# Mutations in a minibinder against a DUF424 domain-containing protein

The target was a DUF424 domain-containing protein from Nanoarchaeota.

Target sequence: MIFLKKIESKDGLILILCDKDLYGKEFSEGEVVISINDFYIGEEVNEVEPSILEEAIMINAIGKEAIDILIKNSILKDDDIGEIRYVKGVPYIFIVKDEV

Starting binder sequence: DEEEEEFKEEIRKILEELLEEAEENNYPKYLVKALKIAIRNVTPDAIEFIIQIIKMSEAFNKAKEKLIEAYKKLKKAQ

Predicted complex (target, then binder):
Amino acid sequence: MIFLKKIESKDGLILILCDKDLYGKEFSEGEVVISINDFYIGEEVNEVEPSILEEAIMINAIGKEAIDILIKNSILKDDDIGEIRYVKGVPYIFIVKDEV
Amino acid sequence: DEEEEEFKEEIRKILEELLEEAEENNYPKYLVKALKIAIRNVTPDAIEFIIQIIKMSEAFNKAKEKLIEAYKKLKKAQ
């Protein structure tokens, strides 16, 4: 179960996927902080429509379930696993679609 | 409205300074893109998003407090 938050902007759709179980928790390591406050509350889902994942210009995923959804939908591929970052064992990643 | 617009302008100015630094120092693409989006879309969600990205990165460690304080003023004005 994850939170799916949609931010619509003049530049396109932004998606934030966050494991529901992380809500209300904070993880820090050095200068890096992940703090899951009310900003991350969104639609509670177990799956995300592939079409919106492909439409989004930027995706932020926090937690194992959120990242597994990106892997299951081929948004994050085997070669991209090295791009996953960790704070206190919590995985997260930023995906940008307008790479040229 | 007038007070809210003043706080949005303060935030936009801070974001523009951060974007200049990011481009000058070749910061990661996701950070530059997020800054550009936030500058063009000074909304609570876009501002909160860029604040979270900065916290999750090692970039702008000194400047993030300035942005967070400006956002607190905007939230109080809403």

All structures and outcomes described here were computed, and none rests on a binding measurement.

## Polar contacts of helices 2 and 3

The first variant combined Arg40→Lys, at a salt bridge to target Asp11, with Asn61→Val, beside target Glu31. Predicted binding after these mutations was about the same, so the starting design remained the template, the best design so far. Lys40 kept the bridge, as expected of another cation, while Val61 only grazed Glu31.

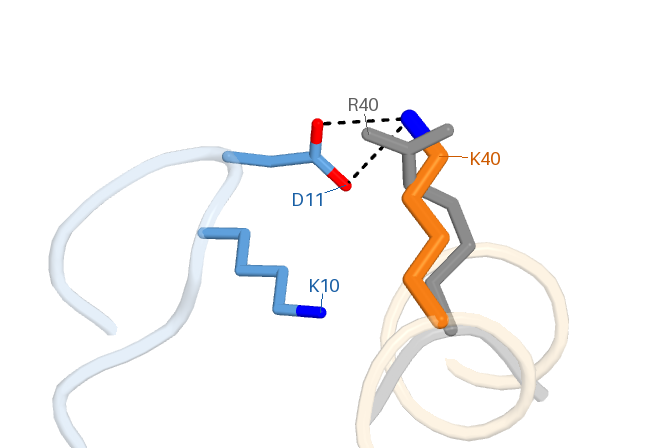
Arg40→Lys is shown near target Lys10 and Asp11, with the old side chain gray, the new one orange and target residues blue. The close-ups each come from a single predicted structure, whose polar contacts are dashed; some don't hold up in repeat predictions, and the text doesn't count them.

Glu48→Asp and Gln52→His changed two residues that lay against target Phe39 and hydrogen-bonded to target Asn37 and Tyr40, respectively. Carrying both, the binder was predicted to bind worse than the template. Both hydrogen bonds disappeared, as did the salt bridge from binder Asp45 to target Lys5, and these losses probably contributed.

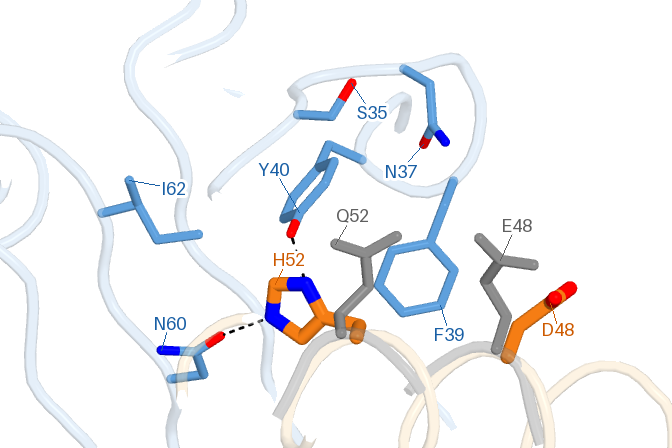
Gln52→His and Glu48→Asp are shown with target Asn37, Phe39 and Tyr40.

Arg40→Gly and Asp45→Glu altered the salt-bridge partners of target Asp11 and Lys5. The computed verdict was essentially unchanged binding. Glu45 preserved its bridge while Gly40 could form none, suggesting that the pairing with Asp11 was dispensable.

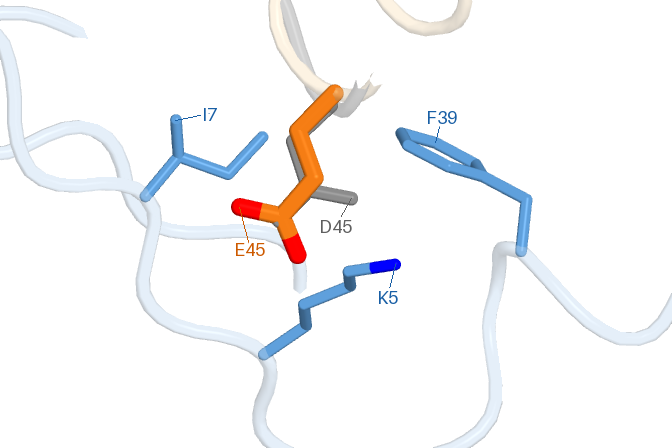
Asp45→Glu is shown with target Lys5, Ile7 and Phe39.

Tyr30→His replaced a ring that touched target Met58, Arg85 and Phe94 and hydrogen-bonded to Arg85; Glu48→Gln neutralized the partner of target Asn37. Set against the template, this variant was modelled as an equivalent binder. His30 retained only Phe94 and Gln48 only target Phe39, so neither lost hydrogen bond seemed essential.

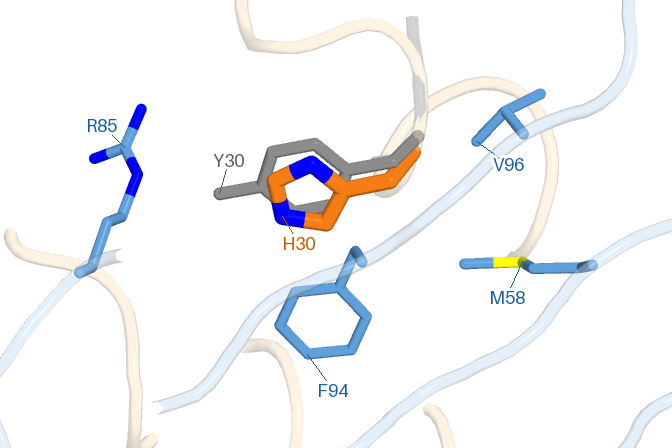
Tyr30→His is shown with target Met58, Arg85 and Phe94.

Tyr30→Glu replaced the same ring, and Glu58→Asp shortened a loop residue that brushed target Val32. Predicted binding after the pair was stronger, and this variant became the template. Glu30 formed a salt bridge with target Arg85 and still touched Phe94, whereas Asp58 stayed peripheral. Charge pairing was the likelier cause, although neither mutation was tested alone.

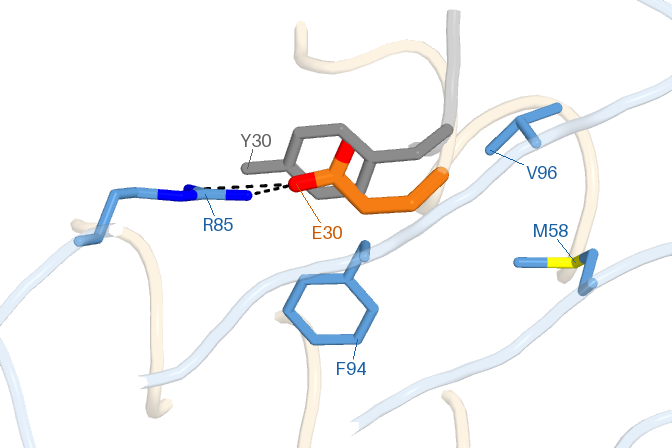
Tyr30→Glu is shown with target Met58, Arg85 and Phe94.

## The hydrophobic strand surface and its rim

Ile37→Met changed a residue touching target Asp11, Ile14 and Ile57, while Phe49→Trp enlarged a ring set among target Ile14, Ile16, Phe39, Met58, Asn60 and Phe94. With these mutations, the binder was expected to bind worse than the template. Trp49 occupied much the same patch and Met37 reached Met58, but binder Glu30 lost its salt bridge. The bulkier indole may have displaced helix 2.

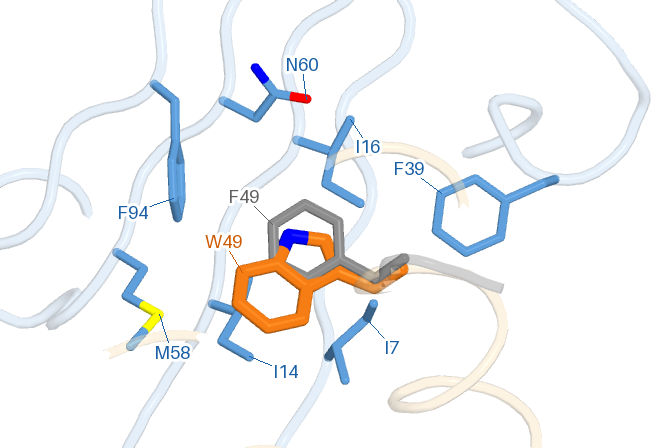
Phe49→Trp is shown among target Ile14, Ile16, Phe39, Met58 and Phe94.

Lys33→Asn shortened a side chain lying on target Ile57, Met58 and Val96, and Asp45→Met removed the charge facing target Lys5. The prediction was for unchanged binding. Asn33 hydrogen-bonded to the target backbone at Asp98 and Val100, while Met45 kept packing without a salt bridge. Gains and losses may have cancelled.

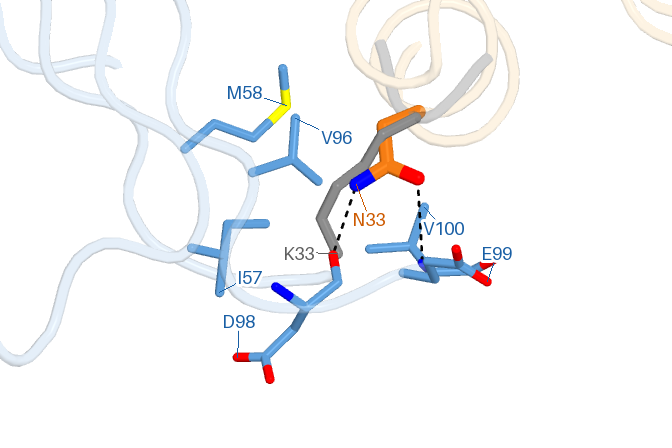
Lys33→Asn is shown with target Met58, Asp98, Glu99 and Val100.

Lys33→Ala and Ile37→Met changed two helix 2 residues that shared target Ile57. This variant was computed to bind about as well as the template. Ala33 touched only target Val96, and Met37 met target Ser9, Ile14 and Met58. Binder Glu30 again lost its bridge, perhaps offset by new packing such as binder Ala34 against target Phe94.

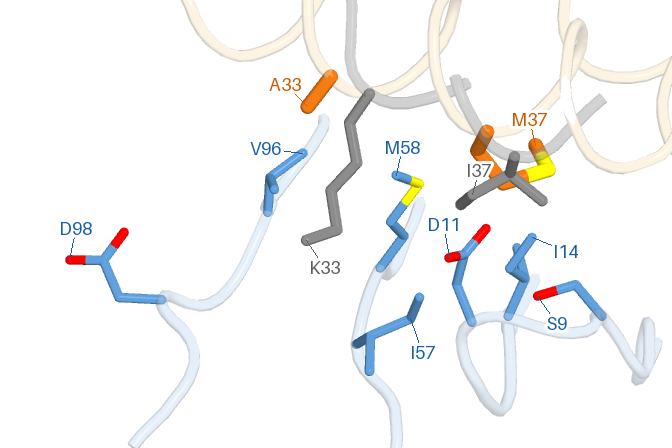
Ile37→Met and Lys33→Ala are shown with target Ser9, Ile14, Met58 and Val96.

Glu48→Tyr put a ring at the contact with target Asn37 and Phe39, and Ser57→Ala trimmed a residue that skimmed target Val32 and Arg85. Predicted binding afterward was far weaker. Tyr48 kept both of the glutamate's interactions, Ala57 had no lasting contact, and binder Lys33 and Lys55 lost some packing. These modest changes did not explain so large a drop.

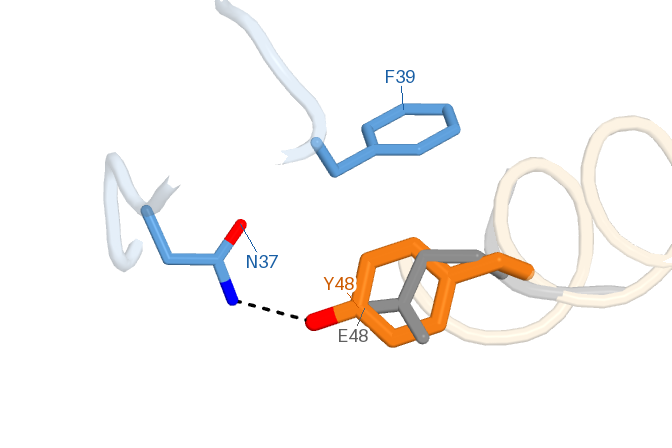
Glu48→Tyr is shown with target Asn37 and Phe39.

Arg40→Lys, opposite target Asp11, was next paired with Gln52→Asn, at the contact with target Phe39 and Tyr40. Carrying both, the binder was predicted to bind like the template. Lys40 kept the salt bridge, and Asn52 left Phe39 but still hydrogen-bonded to Tyr40, possibly the more important interaction.

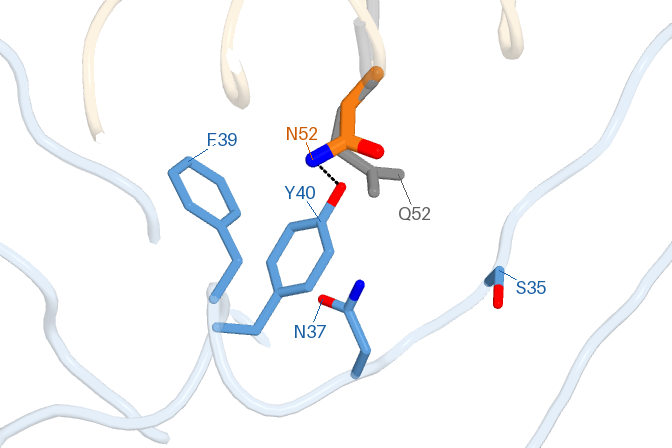
Gln52→Asn is shown with target Phe39 and Tyr40.

Lys33→Val changed the residue over target Ile57, Met58 and Val96, while Lys64→Leu lay outside the interface. The modelled verdict was unchanged binding. Val33 touched only Met58 and Leu64 remained uninvolved, suggesting that binder position 33 did not need a positive charge.

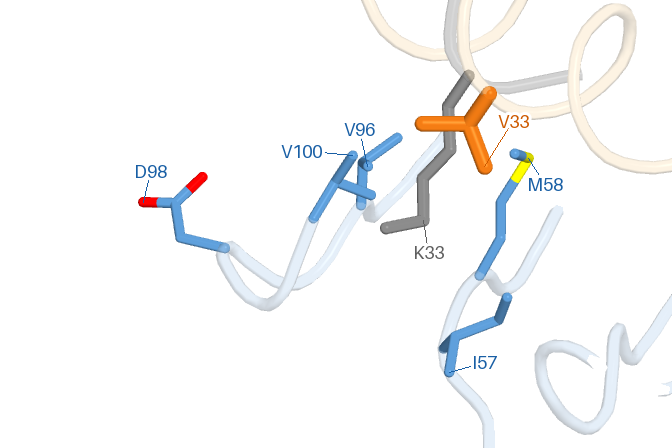
Lys33→Val is shown with target Ile57, Met58 and Val96.

## Helix 3 and the adjoining loop

Met56→Phe replaced a side chain nestled among target Ile34, Ile62, Tyr92 and Phe94, and Asn61→Gln lengthened one near target Glu31. Relative to the template, the variant was a weaker binder in the prediction. Gln61 remained marginal, and Phe56 kept the same neighbors but lost the backbone hydrogen bond to Tyr92. A rigid ring may have fitted less well than flexible methionine.

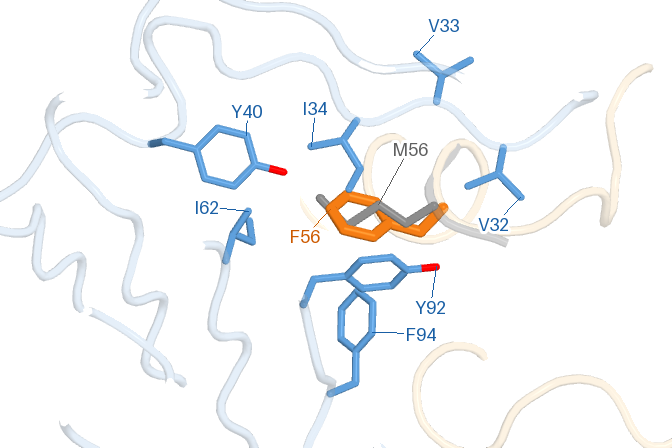
Met56→Phe is shown among target Ile34, Ile62, Tyr92 and Phe94.

Ile53→Val trimmed a residue resting on target Phe94, and Asp58→Gly removed a loop side chain near target Glu31 and Val32. Computed binding after these mutations was stronger, and both entered the template. Their own contacts were unchanged, although binder Asn41 regained hydrogen bonds to target Lys10 and Asp11 as others were lost. Loop flexibility or removal of an acid near Glu31 might have helped, but the contacts gave no clear explanation.

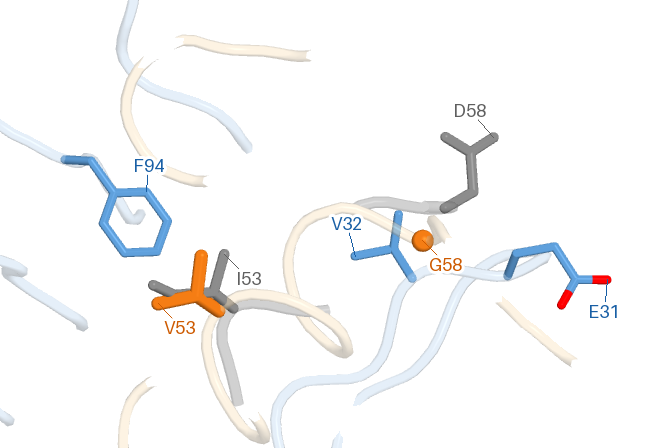
Asp58→Gly and Ile53→Val are shown with target Glu31, Val32 and Phe94.

Phe49→Ile removed the ring then contacting target Ile7, Ile14, Ile16, Phe39 and Met58, and Asn61→Asp added a charge near target Glu31. With this pair, the binder was expected to bind worse than the template. Ile49 no longer reached Met58, Asp61 faced a like charge, and binder Glu30 lost its bridge. Poorer filling and repulsion were both plausible causes.

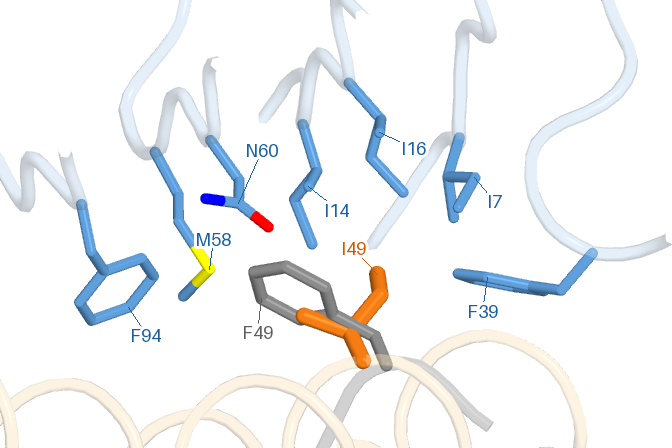
Phe49→Ile is shown among target Ile7, Ile14, Ile16, Phe39 and Met58.

## The edges of the interface

Lys33→Ile replaced a residue that touched target Ile57, Met58 and Val96 and hydrogen-bonded to the target backbone at Lys97; Ala59→Val changed a loop residue with no stable contact. The predicted verdict was unchanged binding. Ile33 kept Met58 and Val96, which apparently sufficed, and Val59 stayed clear of the target.

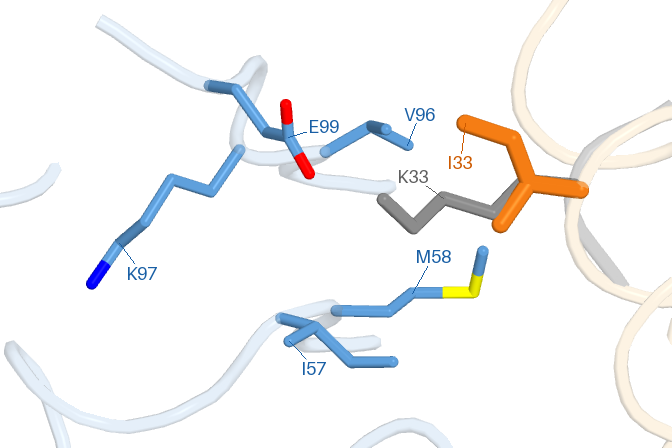
Lys33→Ile is shown with target Met58, Val96 and Lys97.

Arg40→Ile removed the cation paired with target Asp11, and Glu48→Asp shortened the acid on target Phe39. Against the template, this variant was modelled as a weaker binder. Ile40 touched only target Lys10, Asp48 stayed on Phe39, and binder Met56 lost its hydrogen bond to target Tyr92. Because Gly40 had been tolerated and both Asp48 variants fared worse, the shorter acid was the likelier cause.

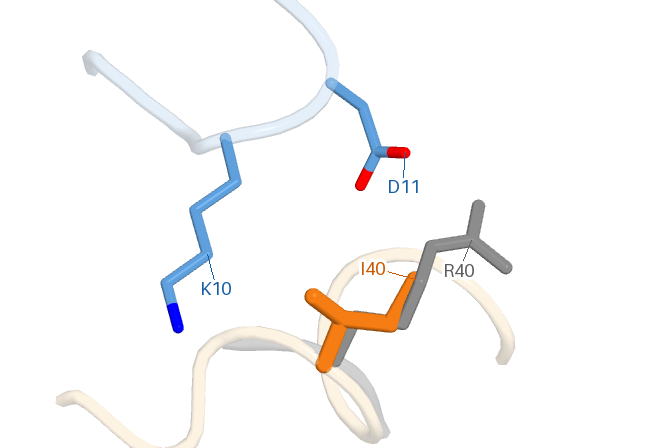
Arg40→Ile is shown with target Lys10 and Asp11.

Lys33→Val, over target Ile57, Met58 and Val96, returned alongside Ser57→Asn, at a position that brushed target Val32. Predicted binding after the pair was stronger, and the variant became the template. Val33 lay on Met58 and Val96, and Asn57 gained a hydrogen bond to target Arg85. That bond was the probable source of the gain, since Val33 had brought no evident benefit earlier, albeit in a different background.

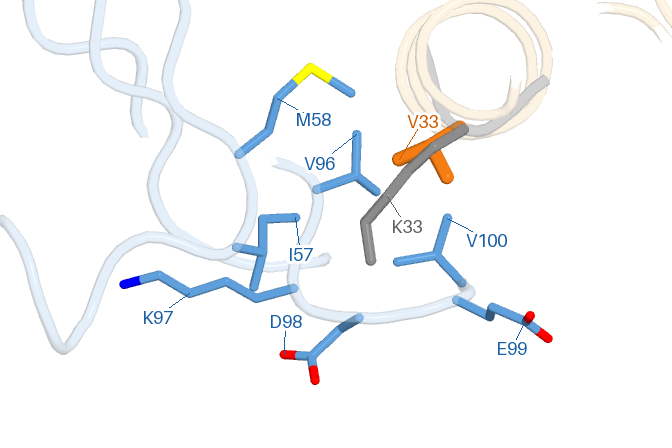
Lys33→Val is shown with target Met58, Val96 and Val100.

## The final interface

This last variant was the best overall and was predicted to bind far better than the starting design, with a confidently modelled interface. It carried Tyr30→Glu, Lys33→Val, Ile53→Val, Ser57→Asn and Glu58→Gly, the last by way of aspartate.

Final binder sequence: DEEEEEFKEEIRKILEELLEEAEENNYPKELVVALKIAIRNVTPDAIEFIIQVIKMNGAFNKAKEKLIEAYKKLKKAQ

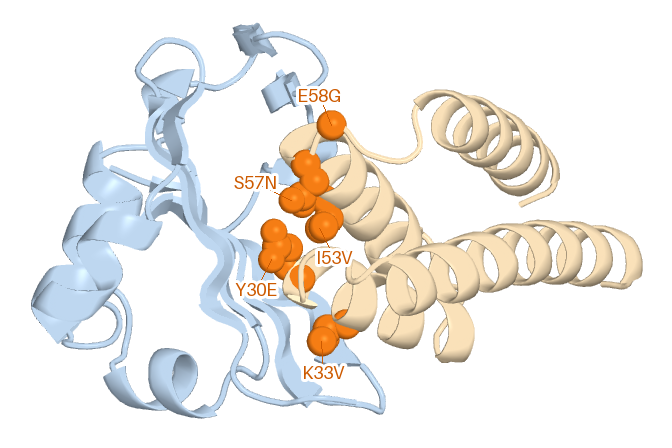
The final complex is shown with the target pale blue, the binder pale orange and side chains that differ from the start as orange spheres.

The predictions favored a hydrophobic center of closely matched size: binder Phe49 on the patch around target Ile14, Ile16 and Phe39, binder Val53 on target Phe94, and a flexible binder Met56 among target Ile34, Ile62 and Tyr92. Around it, they favored two polar partners for target Arg85, an acid at binder position 30 and an amide at 57, followed by glycine at 58. An amide at binder position 52 suited target Tyr40, and glutamate or glutamine at binder position 48 suited target Phe39. Binder positions 33, 40 and 45 accepted varied side chains.

The predictions disfavored binders with tryptophan or isoleucine at 49, phenylalanine at 56, aspartate or tyrosine at 48, histidine at 52, alanine at 57, or an acid at 61 beside target Glu31. Each came with a second mutation, so its individual cost remained an inference.